# Mutating a minibinder against the C1s Sushi domain

Our target is the Sushi domain of mouse complement C1s-1 subcomponent.

Target sequence: ISCAKKITANSTWEPDKAKYVFKDVVKITCVDGFEVVEGHVSSTSYYSTCQSDGQWSNSGLKCQP

Starting binder: SRALRIANTLVENILELIEEGVSRRRVRRVFEEKAKNAPPKKKVAYRRFAREVEKAESGEEVARRLKRAFREGERAGRAQAYLDPLWAVAMELQ

This is the structural model for those sequences.
């Protein structure tokens, strides 16, 4: 199972790979001036896992000003 | 929690590397080496994880101990400070 790198606005991904496989975990860091909010908590980064269906977890999160 | 699911995945990835031949001693050393330059909250987490690896007698015990240490950090309100070290070490070892 593989997951495609997603173009995500206002953020960078680590590690940067051509192809991700099941259970790979990426750290998504918001560019300066942006943050991700989950409930009442904000942060400058979040994690996403390549899932068994080929989709990234936490796909509803985004970096916002 | 979502943070716990990420942590568990990272710990299982570390266990898989141990099963493929990465020594527990190397895992401990990487946690310790990264602690040297870490900010205070992450330094605490890195050192806690290094101690848990040192106490473990198998890869499976490493996984159980790392997951327990993460849960304790999360309950203390420090989930990110404990997640970042797990991610950094998993990346270094692969």
């Amino acid at each position: 199972i593989s997951c495609a790198k997603k173009i995500t606005a206002n953020s960078t991904w680590e590690p940067d790979k051509a192809k991700y496989v099941f259970k790979d975990v990426v750290k998504i860091t918001c560019v300066d001036g942006f943050e991700v909010v989950e409930g009442h908590v904000s942060s400058t980064s979040y994690y996403s896992t390549c899932q068994s269906d080929g989709q990234w977890s936490n796909s509803g999160l985004k970096c916002q000003p | 929690s979502r943070a716990l699911r990420i942590a568990n995945t990272l710990v299982e990835n570390i266990l898989e590397l141990i099963e493929e031949g990465v020594s527990r001693r190397r895992v401990r050393r990487v946690f310790e080496e990264k602690a040297k330059n870490a900010p205070p909250k992450k330094k605490v987490a890195y050192r806690r994880f290094a101690r848990e690896v040192e106490k473990a007698e198998s890869g499976e015990e490493v996984a159980r101990r790392l997951k327990r240490a993460f849960r304790e950090g999360e309950r203390a309100g420090r989930a990110q400070a404990y997640l970042d070290p797990l991610w950094a070490v998993a990346m270094e070892l692969q």

Every structure and binding outcome we discuss is a computed prediction rather than a measurement.

## Trial 1: A90L

Assuming the binder acquires A90L, the complex is predicted to be more stable. Position 90 sits on the binder's fifth helix, and neither alanine nor leucine keeps in touch with the target. Elsewhere, binder Lys42 no longer sits near the like charge of target Lys27, and binder Trp87 loses a hydrogen bond to the backbone of target Val25. Less repulsion might help, but the contacts offer no direct explanation. We carry A90L forward, and this design becomes the parent, our best so far and the basis for comparison.

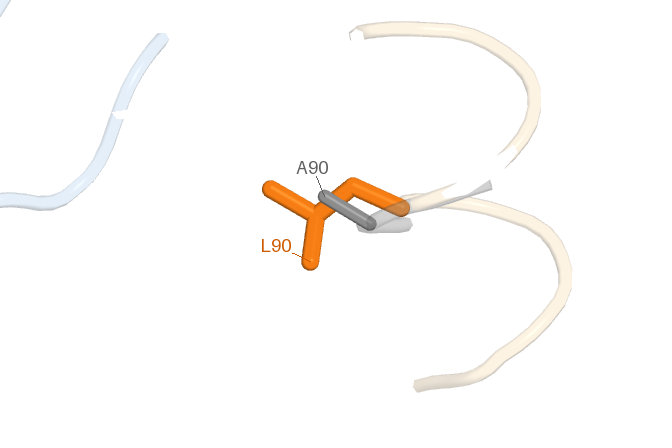
A90L, with the old side chain gray and the new one orange; target residues, otherwise blue, are too distant to appear. Dashes in these pictures mark polar contacts in a single prediction; the text follows the consensus of the predictions, so the two can differ.

## Trial 2: Q80R

Here Q80R keeps predicted binding steady. On helix 5, binder Gln80 hydrogen-bonds to target Ser45. Arginine preserves that bond and adds one to the same residue's backbone. Perhaps the cost of ordering a long, charged side chain cancels the gain. We keep the parent.

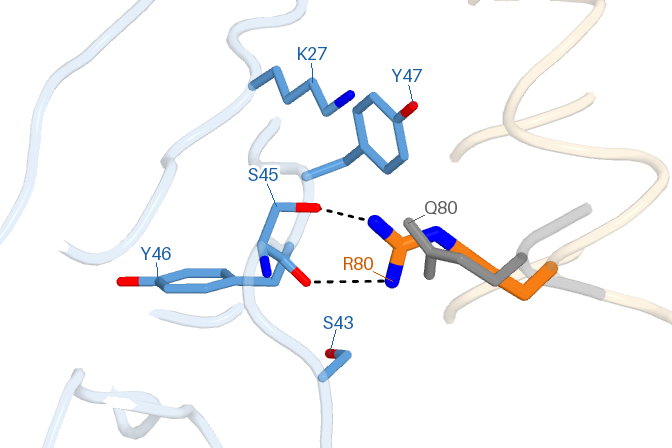
Q80R beside target Lys27, Ser45 and Tyr47.

## Trial 3: Q80W and D84Y

Following Q80W and D84Y, the binder is expected to hold the target far less tightly. In the parent, binder Gln80 and Asp84 hydrogen-bond to target Ser45 and Tyr47, respectively. The variant cannot be placed reliably, so we have no new contacts to read. Two bulky rings may simply not fit this polar patch, and we drop both.

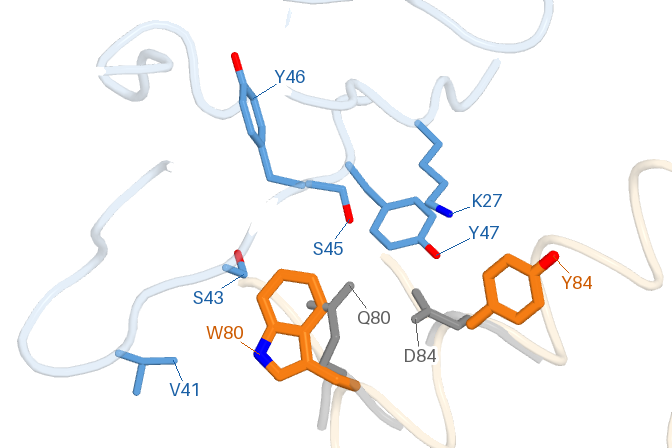
Q80W and D84Y near target Lys27, Ser45 and Tyr47.

## Trial 4: N13V

The binder is changed by N13V. What follows for predicted binding is a large impairment. Asn13, on the binder's first helix, hydrogen-bonds to the backbone of target Lys23. Valine's side chain cannot make that bond and only grazes the lysine. Binder Glu16 gains a salt bridge to target Lys23, but this seems a poor substitute. Asn13 stays.

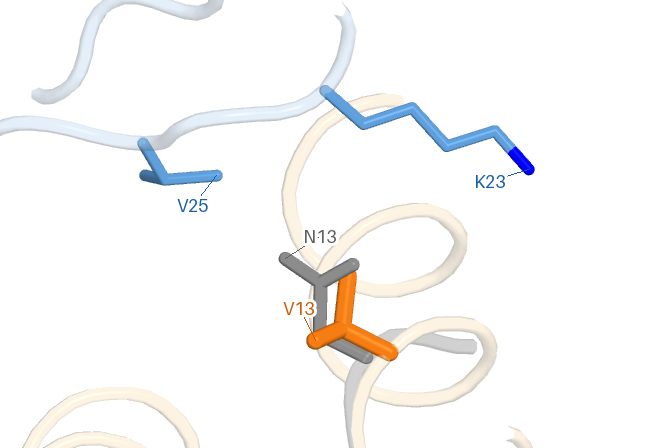
N13V beside target Lys23 and Val25.

## Trial 5: I6M

Once I6M is introduced, the modeled binder holds the target more loosely. Binder Ile6, on helix 1, rests against target Tyr47 and Ser48, and methionine reaches Val25 as well. However, binder Thr9 loses its packing against target Lys23 and Val25, and binder Lys42 again approaches target Lys27. The longer side chain may gain its contact at a neighbor's expense. We keep isoleucine.

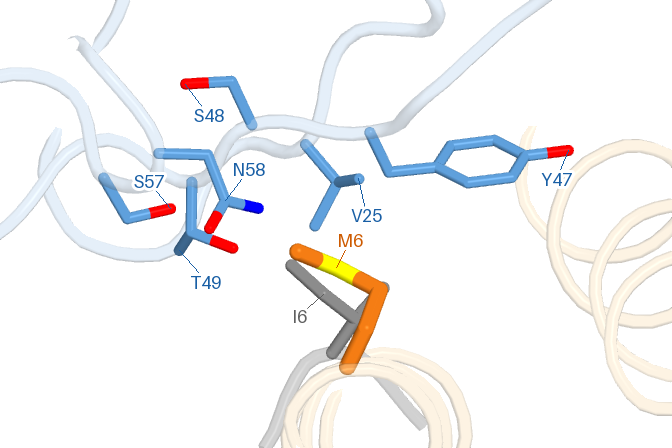
I6M among target Val25, Tyr47 and Ser48.

## Trial 6: E12D, E16D and L83Y

Assuming the binder acquires E12D, E16D and L83Y, we expect a far less stable complex. On binder helix 1, Asp12 brushes target Lys23, where Glu12 had no lasting contact, and Asp16 turns a glancing contact with that lysine into a salt bridge. On helix 5, Tyr83 lies against target Tyr47, as leucine does. These contacts do not explain the loss, and we cannot single out a mutation. None is kept.

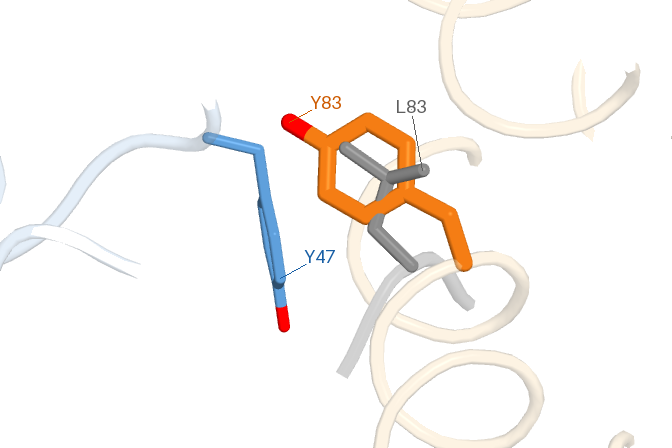
L83Y next to target Tyr47.

## Trial 7: E16L and L83F

Here E16L and L83F sharply lower predicted binding. In the parent, binder Glu16 only skims target Lys23, while binder Leu83 sits against target Tyr47. The variant has no dependable placement. An aromatic ring at 83 again accompanies a large loss, which suggests limited room, although neither trial tests the ring alone. The parent stands.

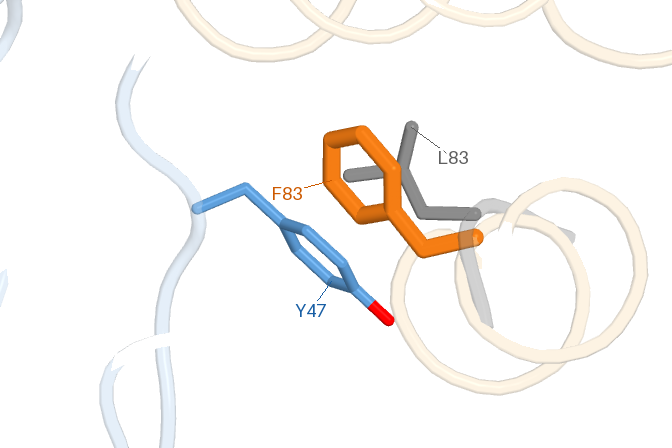
L83F next to target Tyr47.

## Trial 8: R2I and L83V

Following R2I and L83V, the binder is predicted to bind less tightly. At the start of helix 1, binder Arg2 forms a salt bridge with target Glu38; uncharged isoleucine merely brushes Glu38 and Asn58. Binder Val83 still meets target Tyr47, but binder Gln80 loses its hydrogen bond to target Ser45. Either lost polar contact could matter, and we discard both mutations.

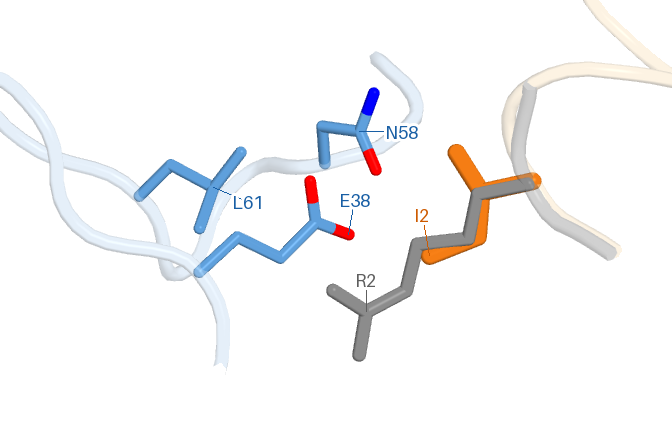
R2I near target Glu38, Asn58 and Leu61.

## Trial 9: R2E, T9S and L83R

The binder is changed by R2E, T9S and L83R, and the computed result is impaired binding. Binder position 2 trades its salt bridge with target Glu38 for a hydrogen bond to Ser57 and packing against Asn58. On the same helix, Thr9's packing against target Lys23, Val25 and Thr49 gives way to a serine hydrogen bond to Thr49. Binder Arg5 and Ile6 also settle against Thr49, and Arg5 hydrogen-bonds to target Gln51.

Meanwhile, binder Arg83 keeps contact with target Tyr47, but the bond from binder Gln80 to target Ser45 disappears. Costs at positions 2 or 83 may outweigh the new contacts. We stay with the parent.

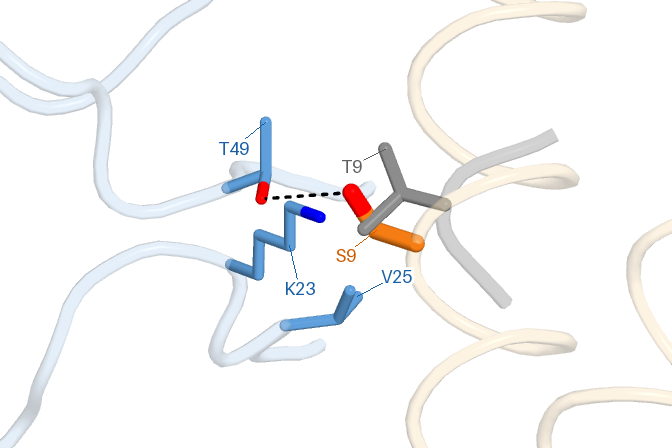
T9S among target Lys23, Val25 and Thr49.

## Trial 10: T9S, Q80R and W87Y

Once T9S, Q80R and W87Y are in place, the binder is predicted to bind more tightly. Binder Ser9 gives up threonine's contact with target Val25, stays against Lys23 and hydrogen-bonds to Thr49. Again, binder Arg5 and Ile6 gain packing against target Thr49, and Arg5 bonds to target Gln51.

On helix 5, binder Arg80 bonds to both the side chain and backbone of target Ser45 and leans on Tyr47, although it nears the positive Lys27. Binder Tyr87 retains tryptophan's packing against target Lys27 and Tyr47, and replaces packing against Glu14 with a hydrogen bond to its backbone. Q80R alone made little difference, so the others are plausible contributors, but this trial cannot divide the credit. All three enter the new parent.

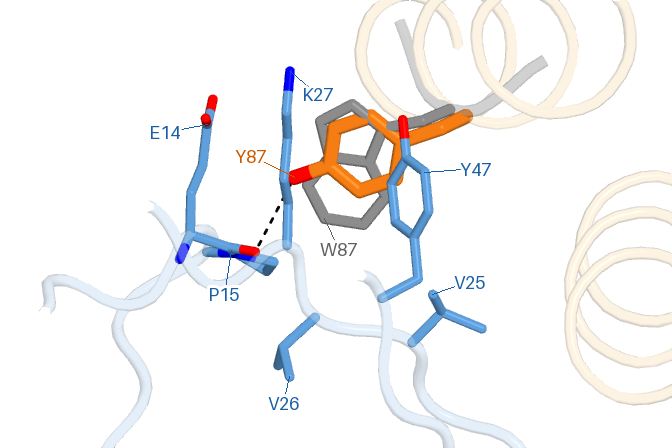
W87Y among target Glu14, Lys27 and Tyr47.

## Trial 11: R25E

Assuming the binder acquires R25E, the modeled complex is about as stable as before. Binder position 25 lies on helix 2 and has no persistent target contact with either side chain, which probably explains why it tolerates a charge reversal. The parent is unchanged.

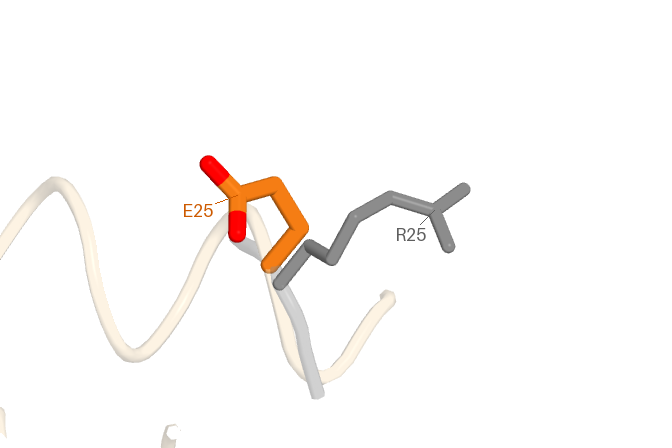
R25E, with no target residue near enough to draw.

## Trial 12: S9T

Here S9T lowers predicted binding. This reversal isolates binder position 9. Threonine packs against target Lys23, Val25 and Thr49, but serine's hydrogen bond to Thr49 is gone. Binder Arg5 loses target Thr49 and Gln51, and binder Ile6 loses Thr49 too. We can infer that one extra methyl group changes how helix 1 seats. We keep serine.

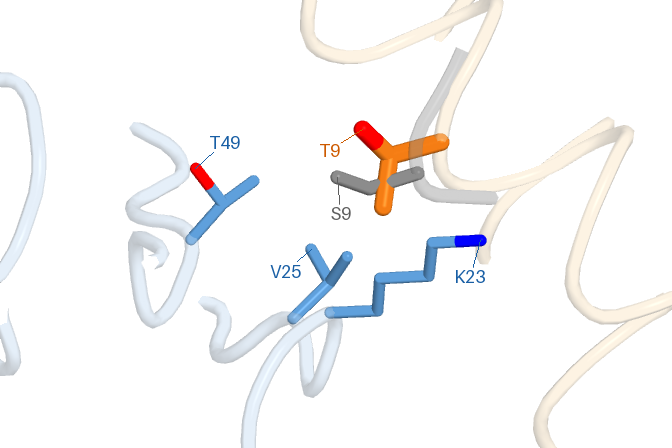
S9T beside target Lys23, Val25 and Thr49.

## Trial 13: R25E and A88S

Following R25E and A88S, the binder is expected to bind about as tightly as the parent. Neither binder position, 25 on helix 2 or 88 on helix 5, engages the target consistently before or after. That fits the neutral result, and we carry neither forward.

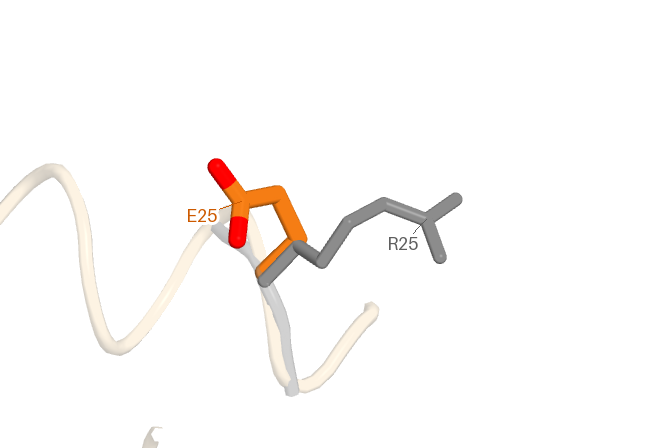
R25E, too far from the target for any of its residues to appear.

## Trial 14: L10A

The binder is changed by L10A. What follows is a severe impairment of predicted binding. Binder Leu10, on helix 1, makes a hydrophobic contact with target Val25, and the alanine variant finds no convincing bound arrangement. A methyl group is probably too short to fill that space, though leucine may also support the binder's own fold. Leu10 stays.

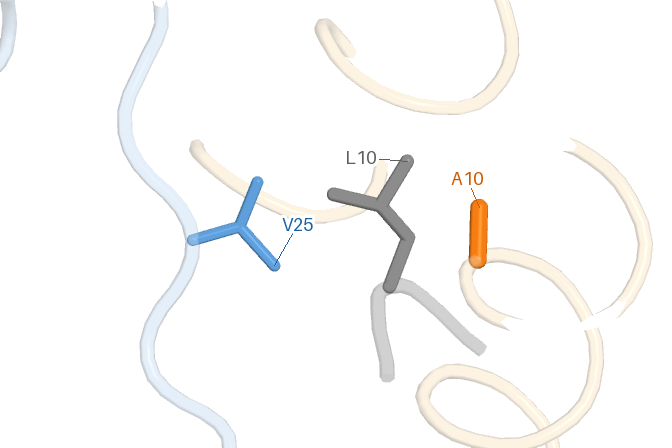
L10A opposite target Val25.

## Trial 15: E12Y and K41R

Once E12Y and K41R are introduced, the modeled binder holds the target more tightly. Binder Glu12 hardly reaches target Lys23, whereas Tyr12 packs against it; an aromatic face is a good partner for lysine's long, positively tipped side chain. Binder position 41, on helix 3, has no lasting target contact either way. Tyrosine is therefore the likelier cause, but it is not tested alone. Both mutations join the parent.

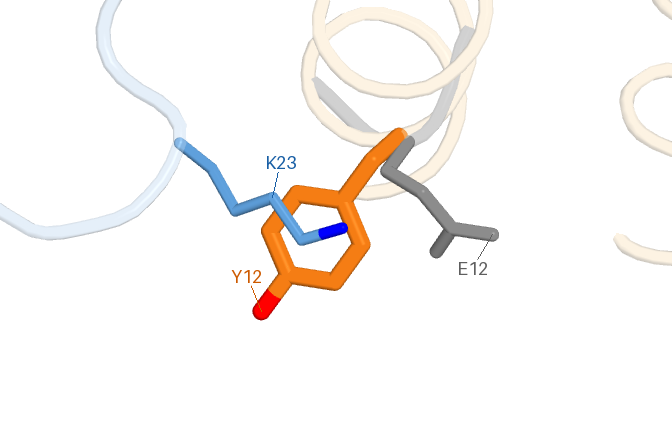
E12Y beside target Lys23.

## Trial 16: L83K

Assuming the binder acquires L83K, the complex is predicted to be far less stable. Like leucine, binder Lys83 lies against target Tyr47, but binder Arg80 loses its packing there and is no longer near target Lys27. A new positive charge one helical turn away may displace the arginine, and may itself be costly to shield from water. We keep leucine.

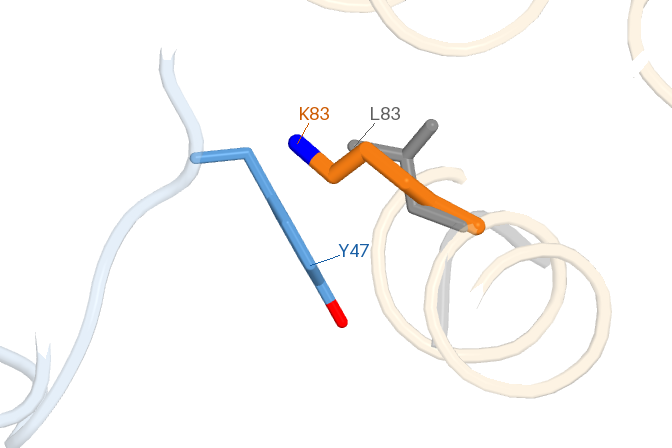
L83K next to target Tyr47.

## Trial 17: S9T

Here S9T, now made in the parent carrying Tyr12 and Arg41, lowers computed binding sharply. Binder Thr9 again packs against target Lys23, Val25 and Thr49 without the hydrogen bond, and binder Arg5 again loses target Thr49 and Gln51. The preference for serine holds in both backgrounds, though the contacts do not tell us why this penalty is larger. Ser9 stays.

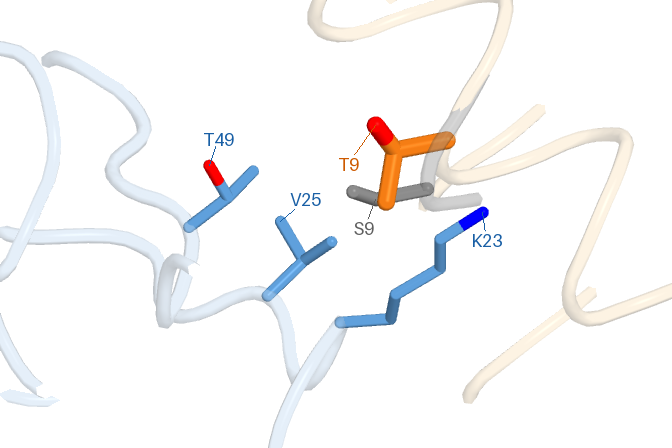
S9T among target Lys23, Val25 and Thr49.

## Trial 18: R80I, D84F and Y87L

Following R80I, D84F and Y87L, we expect the binder to bind far less tightly. The parent's three side chains hydrogen-bond to target Ser45, Tyr47 and the backbone of Glu14, respectively. Their hydrophobic replacements cannot, and the variant's position on the target is uncertain. This face of helix 5 seems to need polar groups. We retain the parent.

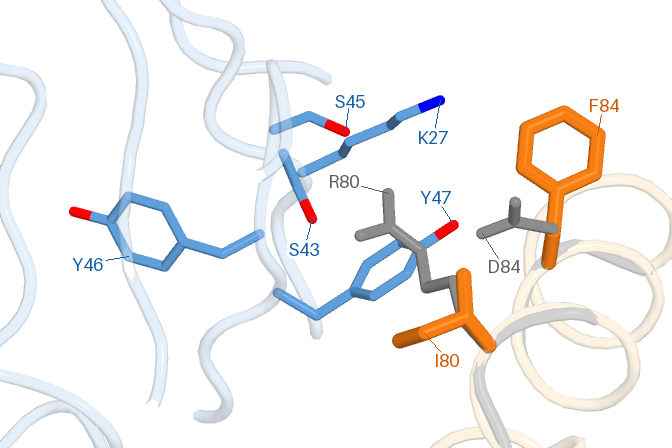
R80I and D84F, laid onto the parent's pose, near target Lys27, Ser45 and Tyr47.

## Trial 19: S9D and Y87N

The binder is changed by S9D and Y87N, and predicted binding is greatly impaired. Binder Asp9 keeps the hydrogen bond to target Thr49, packs against it and forms a salt bridge with Lys23. Binder Asp84 gains a salt bridge to target Lys27, and binder Met91 reaches target Glu14.

However, binder Asn87 retains only target Tyr47, losing tyrosine's contacts with Glu14 and Lys27. Binder Arg5 loses target Thr49 and Gln51, and binder Ile6 loses target Ser48. The added charge pairs apparently cannot repay those losses, and neither mutation is kept.

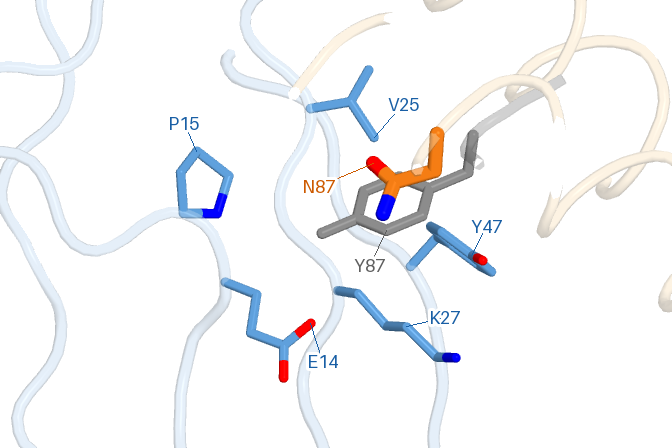
Y87N among target Glu14, Lys27 and Tyr47.

## The resulting design

Our best design comes from trial 15 and carries T9S, E12Y, K41R, Q80R, W87Y and A90L. It is predicted to bind far better than the start, with a confidently modeled interface.

Final sequence: SRALRIANSLVYNILELIEEGVSRRRVRRVFEEKAKNAPPRKKVAYRRFAREVEKAESGEEVARRLKRAFREGERAGRARAYLDPLYAVLMELQ

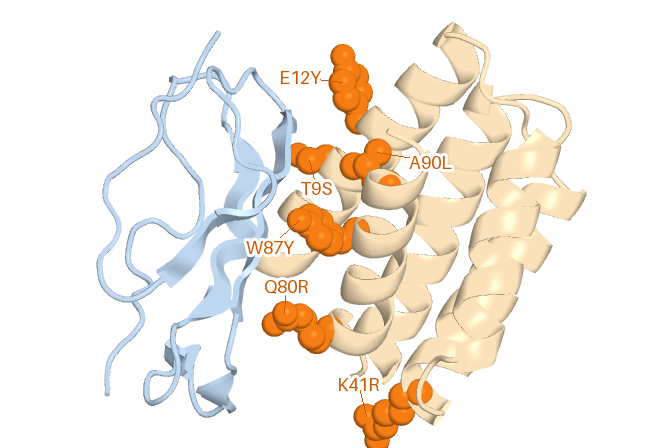
The whole final complex, with the target pale blue, the binder pale orange and side chains that differ from the start as orange spheres.

## What this target wants from a binder

The predictions favor two helices laid against the target's strands. On binder helix 1, they favor isoleucine at 6 against target Tyr47, Ser48 and Thr49, and leucine at 10 against Val25. Position 9 prefers a small serine, which bonds to target Thr49 and seems to let binder Arg5 reach target Thr49 and Gln51. Target Lys23 is best met by asparagine at 13 for its backbone and, probably, tyrosine at 12 for packing.

On binder helix 5, the favored design surrounds target Tyr47 with leucine at 83, a hydrogen-bonding aspartate at 84 and an aromatic ring at 87. Glutamine or arginine at 80 bonds to target Ser45, and methionine at 91 rests on target Pro15. Leucine at 90 helps without an evident contact.

The predictions argue against trimming binder Leu10, removing Asn13's hydrogen bond, putting methionine at 6 or threonine at 9, placing positive charge at 83, or making 80 and 84 bulky and hydrophobic together. They also caution against trusting a new salt bridge when it comes at the expense of existing packing and hydrogen bonds.